Scientist: The target is a probable molybdenum cofactor guanylyltransferase from Planctomycetota: MVDRIPVYILAGGKSRRFGSDKALATLAGEPLLVRLARMVTPFATSVTVVADRPGKYSSLGLRTIGDLSPGQGPLGGLITALDDLREPWMLLLSCDLVLVKASWIDRLMSARRANSLAVAFHHDVWEPLCALYSRDIRPRVQEAITAGRWSLQELLAAVPAVSVALPPDWPPIVQINTPDDFRRAEEWLKMARQPEA

The starting binder is a nanobody: EVQLVESGGGQVETGGSLRLSCQASGSISGIRYIAWFRQRPGKEREFVATISFQNPFTTYGSSVKGRFTISRDNAKSTVYLQMNSLKPEDTAVYYCYAQYRRSDSWGQGTQVTVSS

Structure prediction before any mutation:
Amino acid sequence: MVDRIPVYILAGGKSRRFGSDKALATLAGEPLLVRLARMVTPFATSVTVVADRPGKYSSLGLRTIGDLSPGQGPLGGLITALDDLREPWMLLLSCDLVLVKASWIDRLMSARRANSLAVAFHHDVWEPLCALYSRDIRPRVQEAITAGRWSLQELLAAVPAVSVALPPDWPPIVQINTPDDFRRAEEWLKMARQPEA
Amino acid sequence: EVQLVESGGGQVETGGSLRLSCQASGSISGIRYIAWFRQRPGKEREFVATISFQNPFTTYGSSVKGRFTISRDNAKSTVYLQMNSLKPEDTAVYYCYAQYRRSDSWGQGTQVTVSS
């Protein structure tokens, strides 16, 4: 049996540069949010979206909770997910990371250790928005907030986090921030998946 | 449904203190967190502070950090906002907000006026 965990998808943050709700923008014929939710289903005991207000994506059939610390960037999303979390571990994904693959999640899941508080890809920097977090990280997150430290890079550097090598198929475009990023992501998806078998 | 009643607003001089209370009733076991927001004259409503009912998380807006403290009394289902070192810029209607599952509730608001 494959162990499954709660999955939290961050759909909050600033959409102003994008001009519309980025989570609903289409990539290869699907809204980003729906694409991620479908892809993670085999790994998930639940899928919950963190957004700027509760119920925002209920019309898509997606449980949606509101960010409890608005305007604080991705750490606010992590706090909100950790506050909702009832099981020992969760997978945290940003909807901006539209090229996330099931094999990457398998690598993270396989790398869990009993005494670690996070599992994330690490190269020159951590990849905190495609990562596993233990609910036991909560006190360390509150310490960071109290100290005014809102960086996920600093958080992962300061806790027992398992460093996972970047997958060899990691794309040159990891985050979608502009419409041109979508165009480049679609091109990369087309090239990367041509030998289908 | 959750009902929220604010109290403790009023007028105070610059540098003074006030303590706001938000009492929750109704389906309170489902509350995930309670927050304070404020709306200054002519401005959009802005985040002030949040306290989780699930975990020991508290967070503050940058304009109030270090001066305001949010706390709760679980036995009374009450959340407090202790406001110290008040400034004229803190003059606003303060709203209590609760998130409950897929919905939320707002209080009626309480006026805080900080005089020069």
């Amino acid at each position: 049996m494959v162990d499954r965990i709660p999955v939290y998808i961050l759909a909050g943050g600033k959409s102003r540069r994008f001009g519309s709700d980025k989570a609903l923008a289409t990539l290869a014929g699907e809204p980003l949010l729906v694409r991620l939710a479908r892809m993670v289903t085999p790994f998930a005991t639940s899928v919950t979206v963190v957004a700027d207000r509760p119920g925002k994506y209920s019309s898509l059939g997606l449980r949606t909770i509101g960010d409890l610390s608005p305007g604080q960037g991705p750490l606010g999303g992590l706090i909100t997910a950790l506050d909702d979390l009832r099981e020992p571990w969760m997978l945290l994904l940003s909807c901006d990371l539209v090229l996330v693959k099931a094999s990457w999640i398998d690598r993270l899941m396989s790398a869990r250790r009993a005494n670690s508080l996070a599992v994330a890809f690490h190269h020159d920097v951590w990849e905190p928005l495609c990562a596993l977090y233990s609910r036991d990280i909560r006190p360390r997150v509150q310490e960071a907030i109290t100290a005014g430290r809102w960086s996920l890079q600093e958080l992962l550097a300061a806790v027992p986090a398992v460093s996972v090598a970047l997958p060899p198929d990691w794309p040159p475009i990891v985050q979608i921030n502009t419409p041109d990023d979508f165009r480049r992501a679609e091109e990369w998806l087309k090239m990367a998946r041509q030998p289908e078998a | 449904e959750v009902q929220l009643v604010e109290s403790g607003g009023g007028q105070v001089e610059t540098g003074g203190s006030l303590r706001l209370s938000c009492q929750a009733s109704g389906s309170i076991s489902g509350i995930r967190y309670i927050a304070w927001f404020r709306q200054r004259p002519g401005k959009e409503r802005e985040f002030v502070a949040t306290i989780s009912f699930q975990n020991p998380f508290t967070t503050y807006g940058s304009s109030v950090k270090g001066r305001f403290t949010i706390s709760r009394d679980n036995a009374k289902s009450t959340v407090y906002l202790q406001m110290n070192s008040l400034k004229p810029e803190d003059t606003a209607v303060y709203y209590c907000y609760a998130q409950y599952r897929r919905s939320d509730s707002w209080g009626q608001g309480t006026q805080v006026t900080v005089s020069s």

Colleague: Nothing here is measured; the structures and all effects on binding are a model's predictions.

Scientist: Numbering sequentially along each chain, would N55D in CDR2 leave the nanobody binding any differently from the starting design?

Colleague: Yes, far more weakly, the model predicts. The binder's Asn55 hydrogen-bonds to the backbone and side chain of target Asp83, and both packs against and hydrogen-bonds to target Arg138. The mutant has no reliable binding pose. Aspartate cannot donate hydrogen bonds as the amide does, and its charge probably repels Asp83.

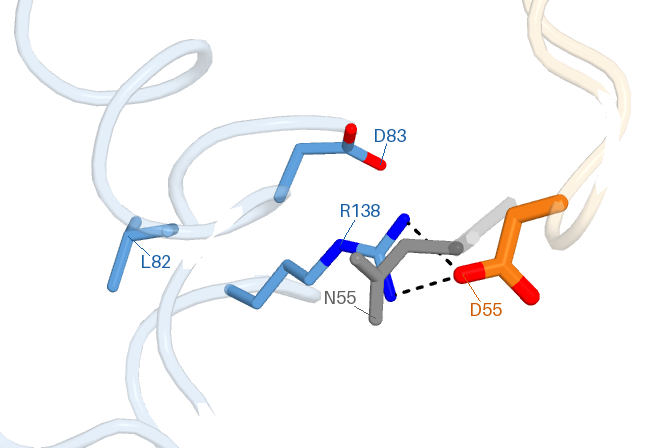
N55D beside target Leu82, Asp83 and Arg138, with the old side chain gray, the new one orange and target residues blue. Here and below, any dashes link polar atoms that lie close in one sampled model; the text follows the consensus of the predictions, so the two can differ.

Scientist: With Y33N in CDR1, is binding tightened or loosened?

Colleague: Greatly loosened, by the look of the prediction. The binder's Tyr33 rests against target Leu68, and with asparagine the model cannot place the nanobody confidently. A short polar amide is probably a poor substitute for a broad ring against leucine.

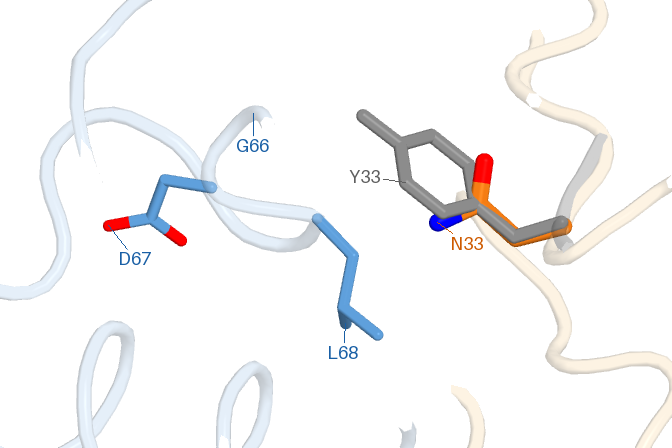
Y33N overlaid on the earlier pose, with target Gly66, Asp67 and Leu68.

Scientist: Would the S52E mutant, in CDR2, hurt the binder's grip?

Colleague: Yes, it is predicted to weaken binding severely. The binder's Ser52 hydrogen-bonds to target Asp83, and no dependable complex emerges with glutamate. The likely trouble is that a small hydrogen-bond donor gives way to a longer, negative side chain facing another acid.

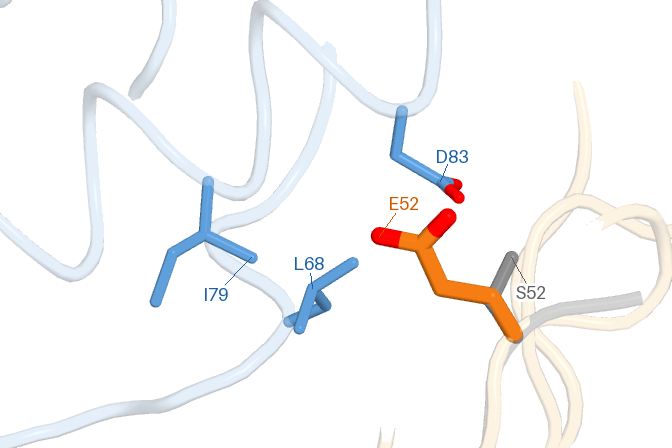
S52E overlaid on the earlier pose, with target Leu68, Ile79 and Asp83.

Scientist: Would Y33V bind any differently from the starting design?

Colleague: Yes, much more weakly in the prediction, with no settled pose. Valine is hydrophobic, which might seem to suit target Leu68, but it is far shorter than the binder's Tyr33. Taken with Y33N, this suggests that the contact depends on the ring's reach and surface.

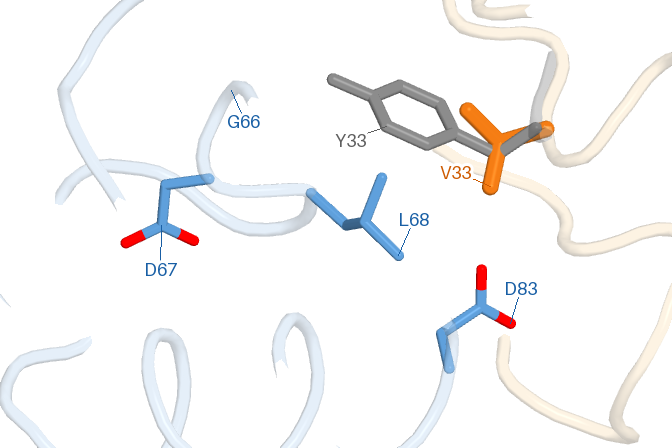
Y33V with target Gly66, Asp67, Leu68 and Asp83.

Scientist: Does S52N tighten or loosen binding?

Colleague: It loosens it sharply, according to the model. Asparagine could in principle replace the hydrogen bond from binder Ser52 to target Asp83, yet the mutant's placement is uncertain. Since neutral asparagine and charged glutamate both fare badly, size or hydrogen-bond geometry probably matters here beyond charge.

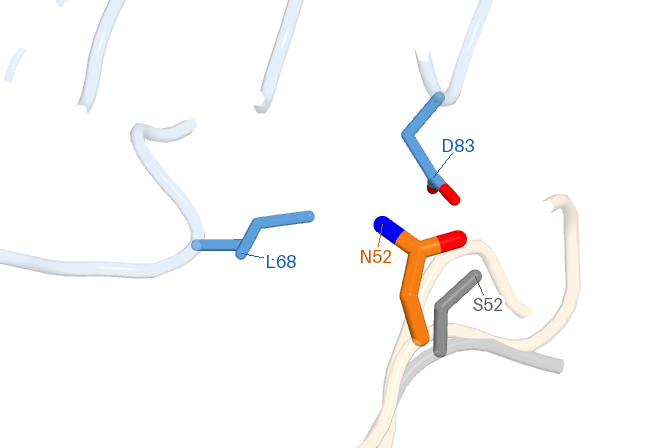
S52N overlaid on the earlier pose, with target Leu68 and Asp83.

Scientist: Would the Q99L mutant, in CDR3, hurt the grip on the target?

Colleague: Yes, predicted binding falls a long way. The binder's Gln99 lies against target Pro54 and hydrogen-bonds to the backbone of target Gly66. Leucine might preserve the packing but has no polar group for that bond, which may be why the model finds no convincing arrangement.

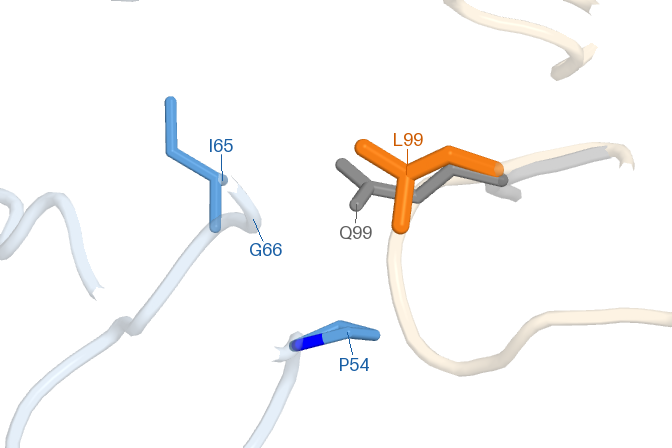
Q99L overlaid on the earlier pose, with target Pro54, Ile65 and Gly66.

Scientist: Would S103R, also in CDR3, leave the nanobody binding any differently?

Colleague: Yes, more strongly, the model predicts, so this mutant becomes the working design. Serine and arginine alike only graze target Pro54, so direct contact does not explain the gain. However, the neighbouring binder residue, Arg102, picks up a hydrogen bond to target Ser58. The mutation may act indirectly, by changing how the loop sits.

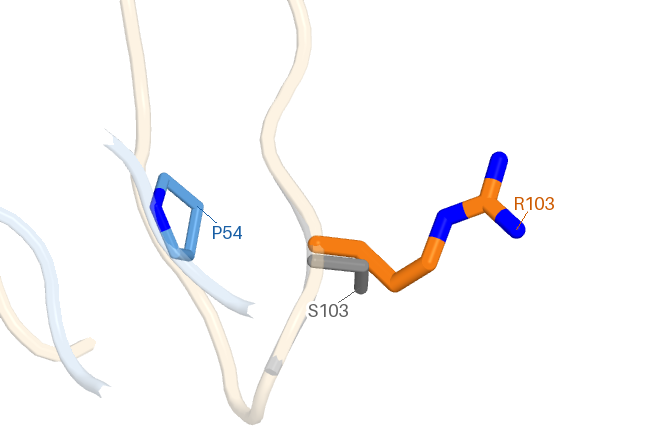
S103R with target Pro54.

Scientist: With T50Y in CDR2 added to the working design, is binding tightened or loosened?

Colleague: Loosened a great deal, going by the prediction. The binder's Thr50 nestles against target Leu68 and hydrogen-bonds to its backbone. With tyrosine there is no trustworthy pose. Its hydroxyl sits much farther out, probably too far for the same bond, and the ring may crowd the site.

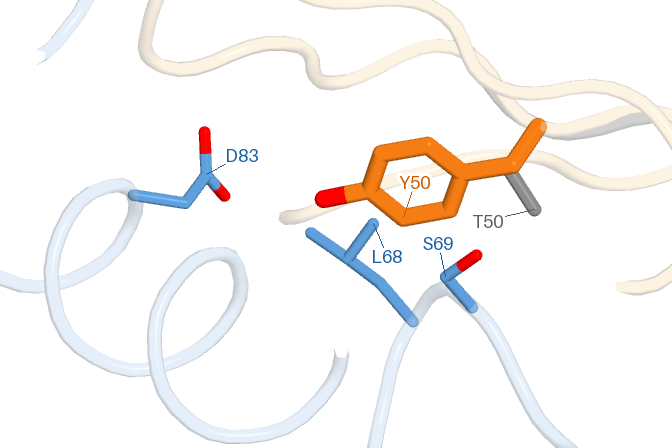
T50Y overlaid on the earlier pose, with target Leu68, Ser69 and Asp83.

Scientist: Would the N55K mutant hurt the working design's grip?

Colleague: Yes, binding is expected to be far weaker. In the working design, Asn55 hydrogen-bonds to the backbone and side chain of target Asp83 and leans on target Arg138. Lysine might pair with the aspartate, but it is long and would bring positive charge near the arginine, and the model cannot settle on a complex. With N55D, this suggests that a compact neutral amide fits between these opposite charges best.

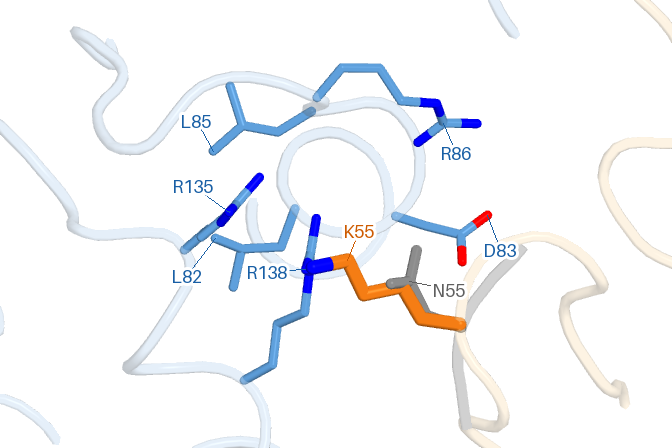
N55K overlaid on the earlier pose, with target residues including Asp83, Arg86 and Arg138.

Scientist: Would F57L in CDR2 bind any differently from the working design?

Colleague: Yes, more strongly in the prediction, and it joins S103R in the working design. The binder's Phe57 touches target Ile79, Leu82, Asp83, Arg138 and Gln142. Leucine keeps Ile79, gives up the others and meets target Leu68. The smaller side chain may fit these hydrophobic residues more comfortably than a ring wedged among partly polar neighbours. The hydrogen bond from binder Arg102 to target Ser58 disappears, so it seems dispensable.

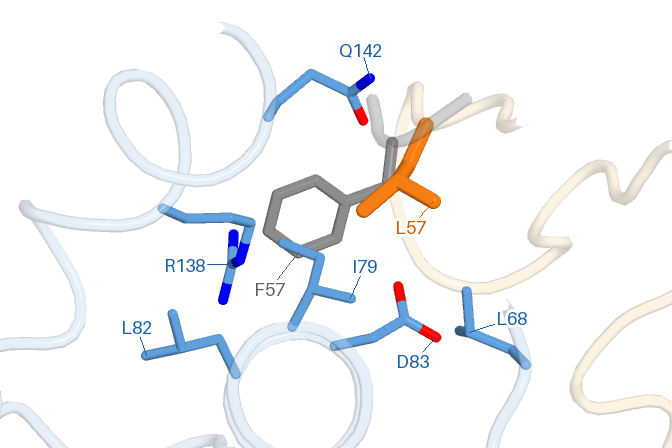
F57L with target Leu68, Ile79, Leu82, Asp83, Arg138 and Gln142.

Scientist: With R32F in CDR1, is binding tighter or looser?

Colleague: Much looser, as modelled. The binder's Arg32 forms a salt bridge with target Asp84 and lies against target Ile65, though it is also near the like charge of target Arg63. Phenylalanine would remove that repulsion and might suit the isoleucine, but it yields no reliable pose. The salt bridge is probably worth more than the repulsion costs.

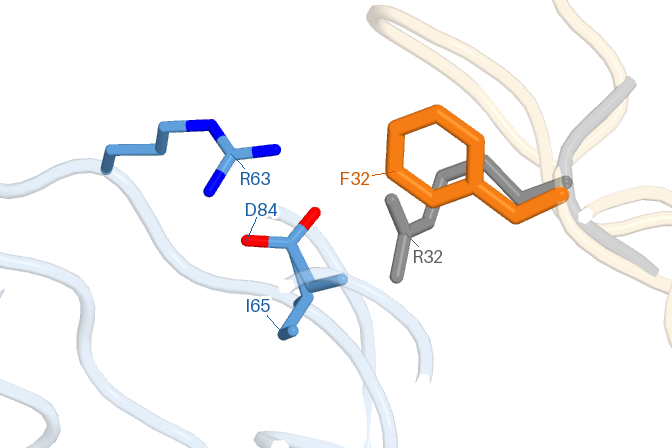
R32F overlaid on the earlier pose, with target Arg63, Ile65 and Asp84.

Scientist: Would the T50F mutant hurt the binder's hold?

Colleague: Yes, the computed loss of binding is large, and the nanobody's position becomes uncertain. Phenylalanine cannot make the side-chain hydrogen bond from binder Thr50 to the backbone of target Leu68. Like tyrosine, it also puts a ring where there may be room only for something small.

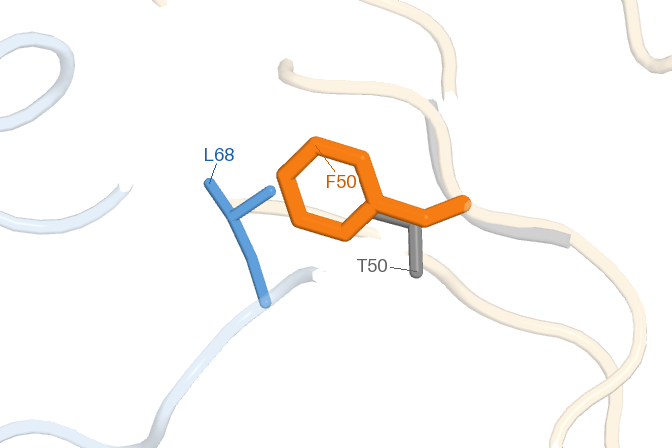
T50F overlaid on the earlier pose, with target Leu68.

Scientist: And would T50I bind any differently from the working design?

Colleague: Yes, far more weakly, the model says, again without a dependable pose. Isoleucine branches like threonine and could plausibly pack against target Leu68, but it is somewhat larger and lacks the hydroxyl. All three replacements point to a need for a small side chain with a hydroxyl placed to reach the target's backbone.

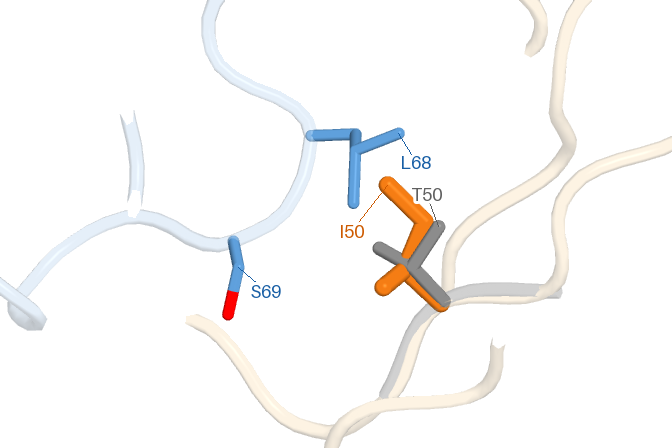
T50I overlaid on the earlier pose, with target Leu68 and Ser69.

Scientist: With D104M in CDR3, is binding tightened or loosened?

Colleague: Markedly loosened, by the look of the prediction. The binder's Asp104 simply sits against target Pro54, which methionine might be expected to do as well, yet no convincing complex appears. The contacts do not explain a loss this large.

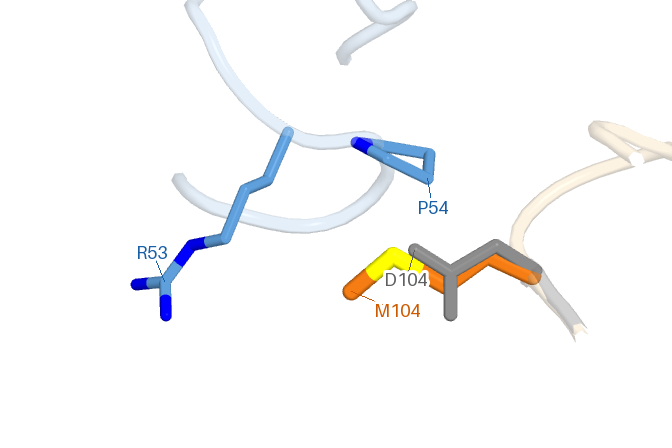
D104M overlaid on the earlier pose, with target Arg53 and Pro54.

Scientist: Would the D104S mutant hurt the grip?

Colleague: Yes, it is predicted to weaken binding greatly. Where binder Asp104 meets target Pro54, serine makes no lasting contact. Hydrogen bonds also vanish elsewhere, from binder Gln99 to the backbone of target Gly66 and from binder Lys65 to the backbone of target Thr146. Together with D104M, this hints that aspartate helps hold CDR3, and perhaps the whole nanobody, in position.

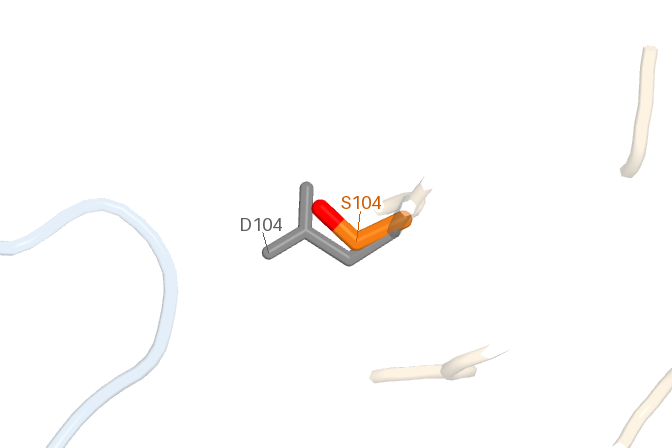
D104S, with the earlier binder overlaid on the mutant's pose.

Scientist: Which design comes out best overall?

Colleague: The one carrying S103R and F57L, which is predicted to bind far better than the start: EVQLVESGGGQVETGGSLRLSCQASGSISGIRYIAWFRQRPGKEREFVATISFQNPLTTYGSSVKGRFTISRDNAKSTVYLQMNSLKPEDTAVYYCYAQYRRRDSWGQGTQVTVSS

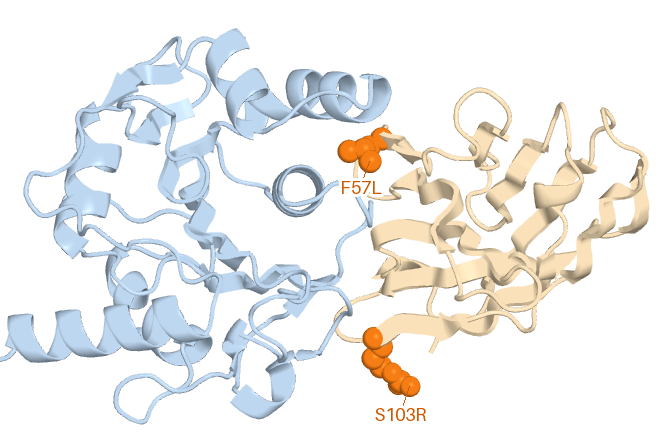
The final complex, with the target pale blue, the binder pale orange and the side chains changed by S103R and F57L as orange spheres.

Scientist: So what does this target want from a binder?

Colleague: The predictions favor close packing around target Leu68, with a ring at binder position 33, a small hydroxyl-bearing threonine at 50, and leucine over phenylalanine at 57, where it also reaches target Ile79. Around target Asp83 and Arg138, they favor compact, neutral hydrogen-bonding side chains, the binder's Ser52 and Asn55.

They also favor keeping binder Arg32 for its salt bridge to target Asp84, Gln99 for its bond to the backbone of target Gly66, and Asp104 beside target Pro54. Arginine at binder position 103 helps, apparently indirectly. The binder's Phe47, Gln54, Thr58, Thr59 and Lys65 contact the target too, but no mutant tests their preferences.

The changes to avoid in the binder are added bulk at 50 or 52, either charge at 55, a smaller side chain at 33, a hydrophobic replacement at 32, 50 or 99, and loss of the aspartate at 104.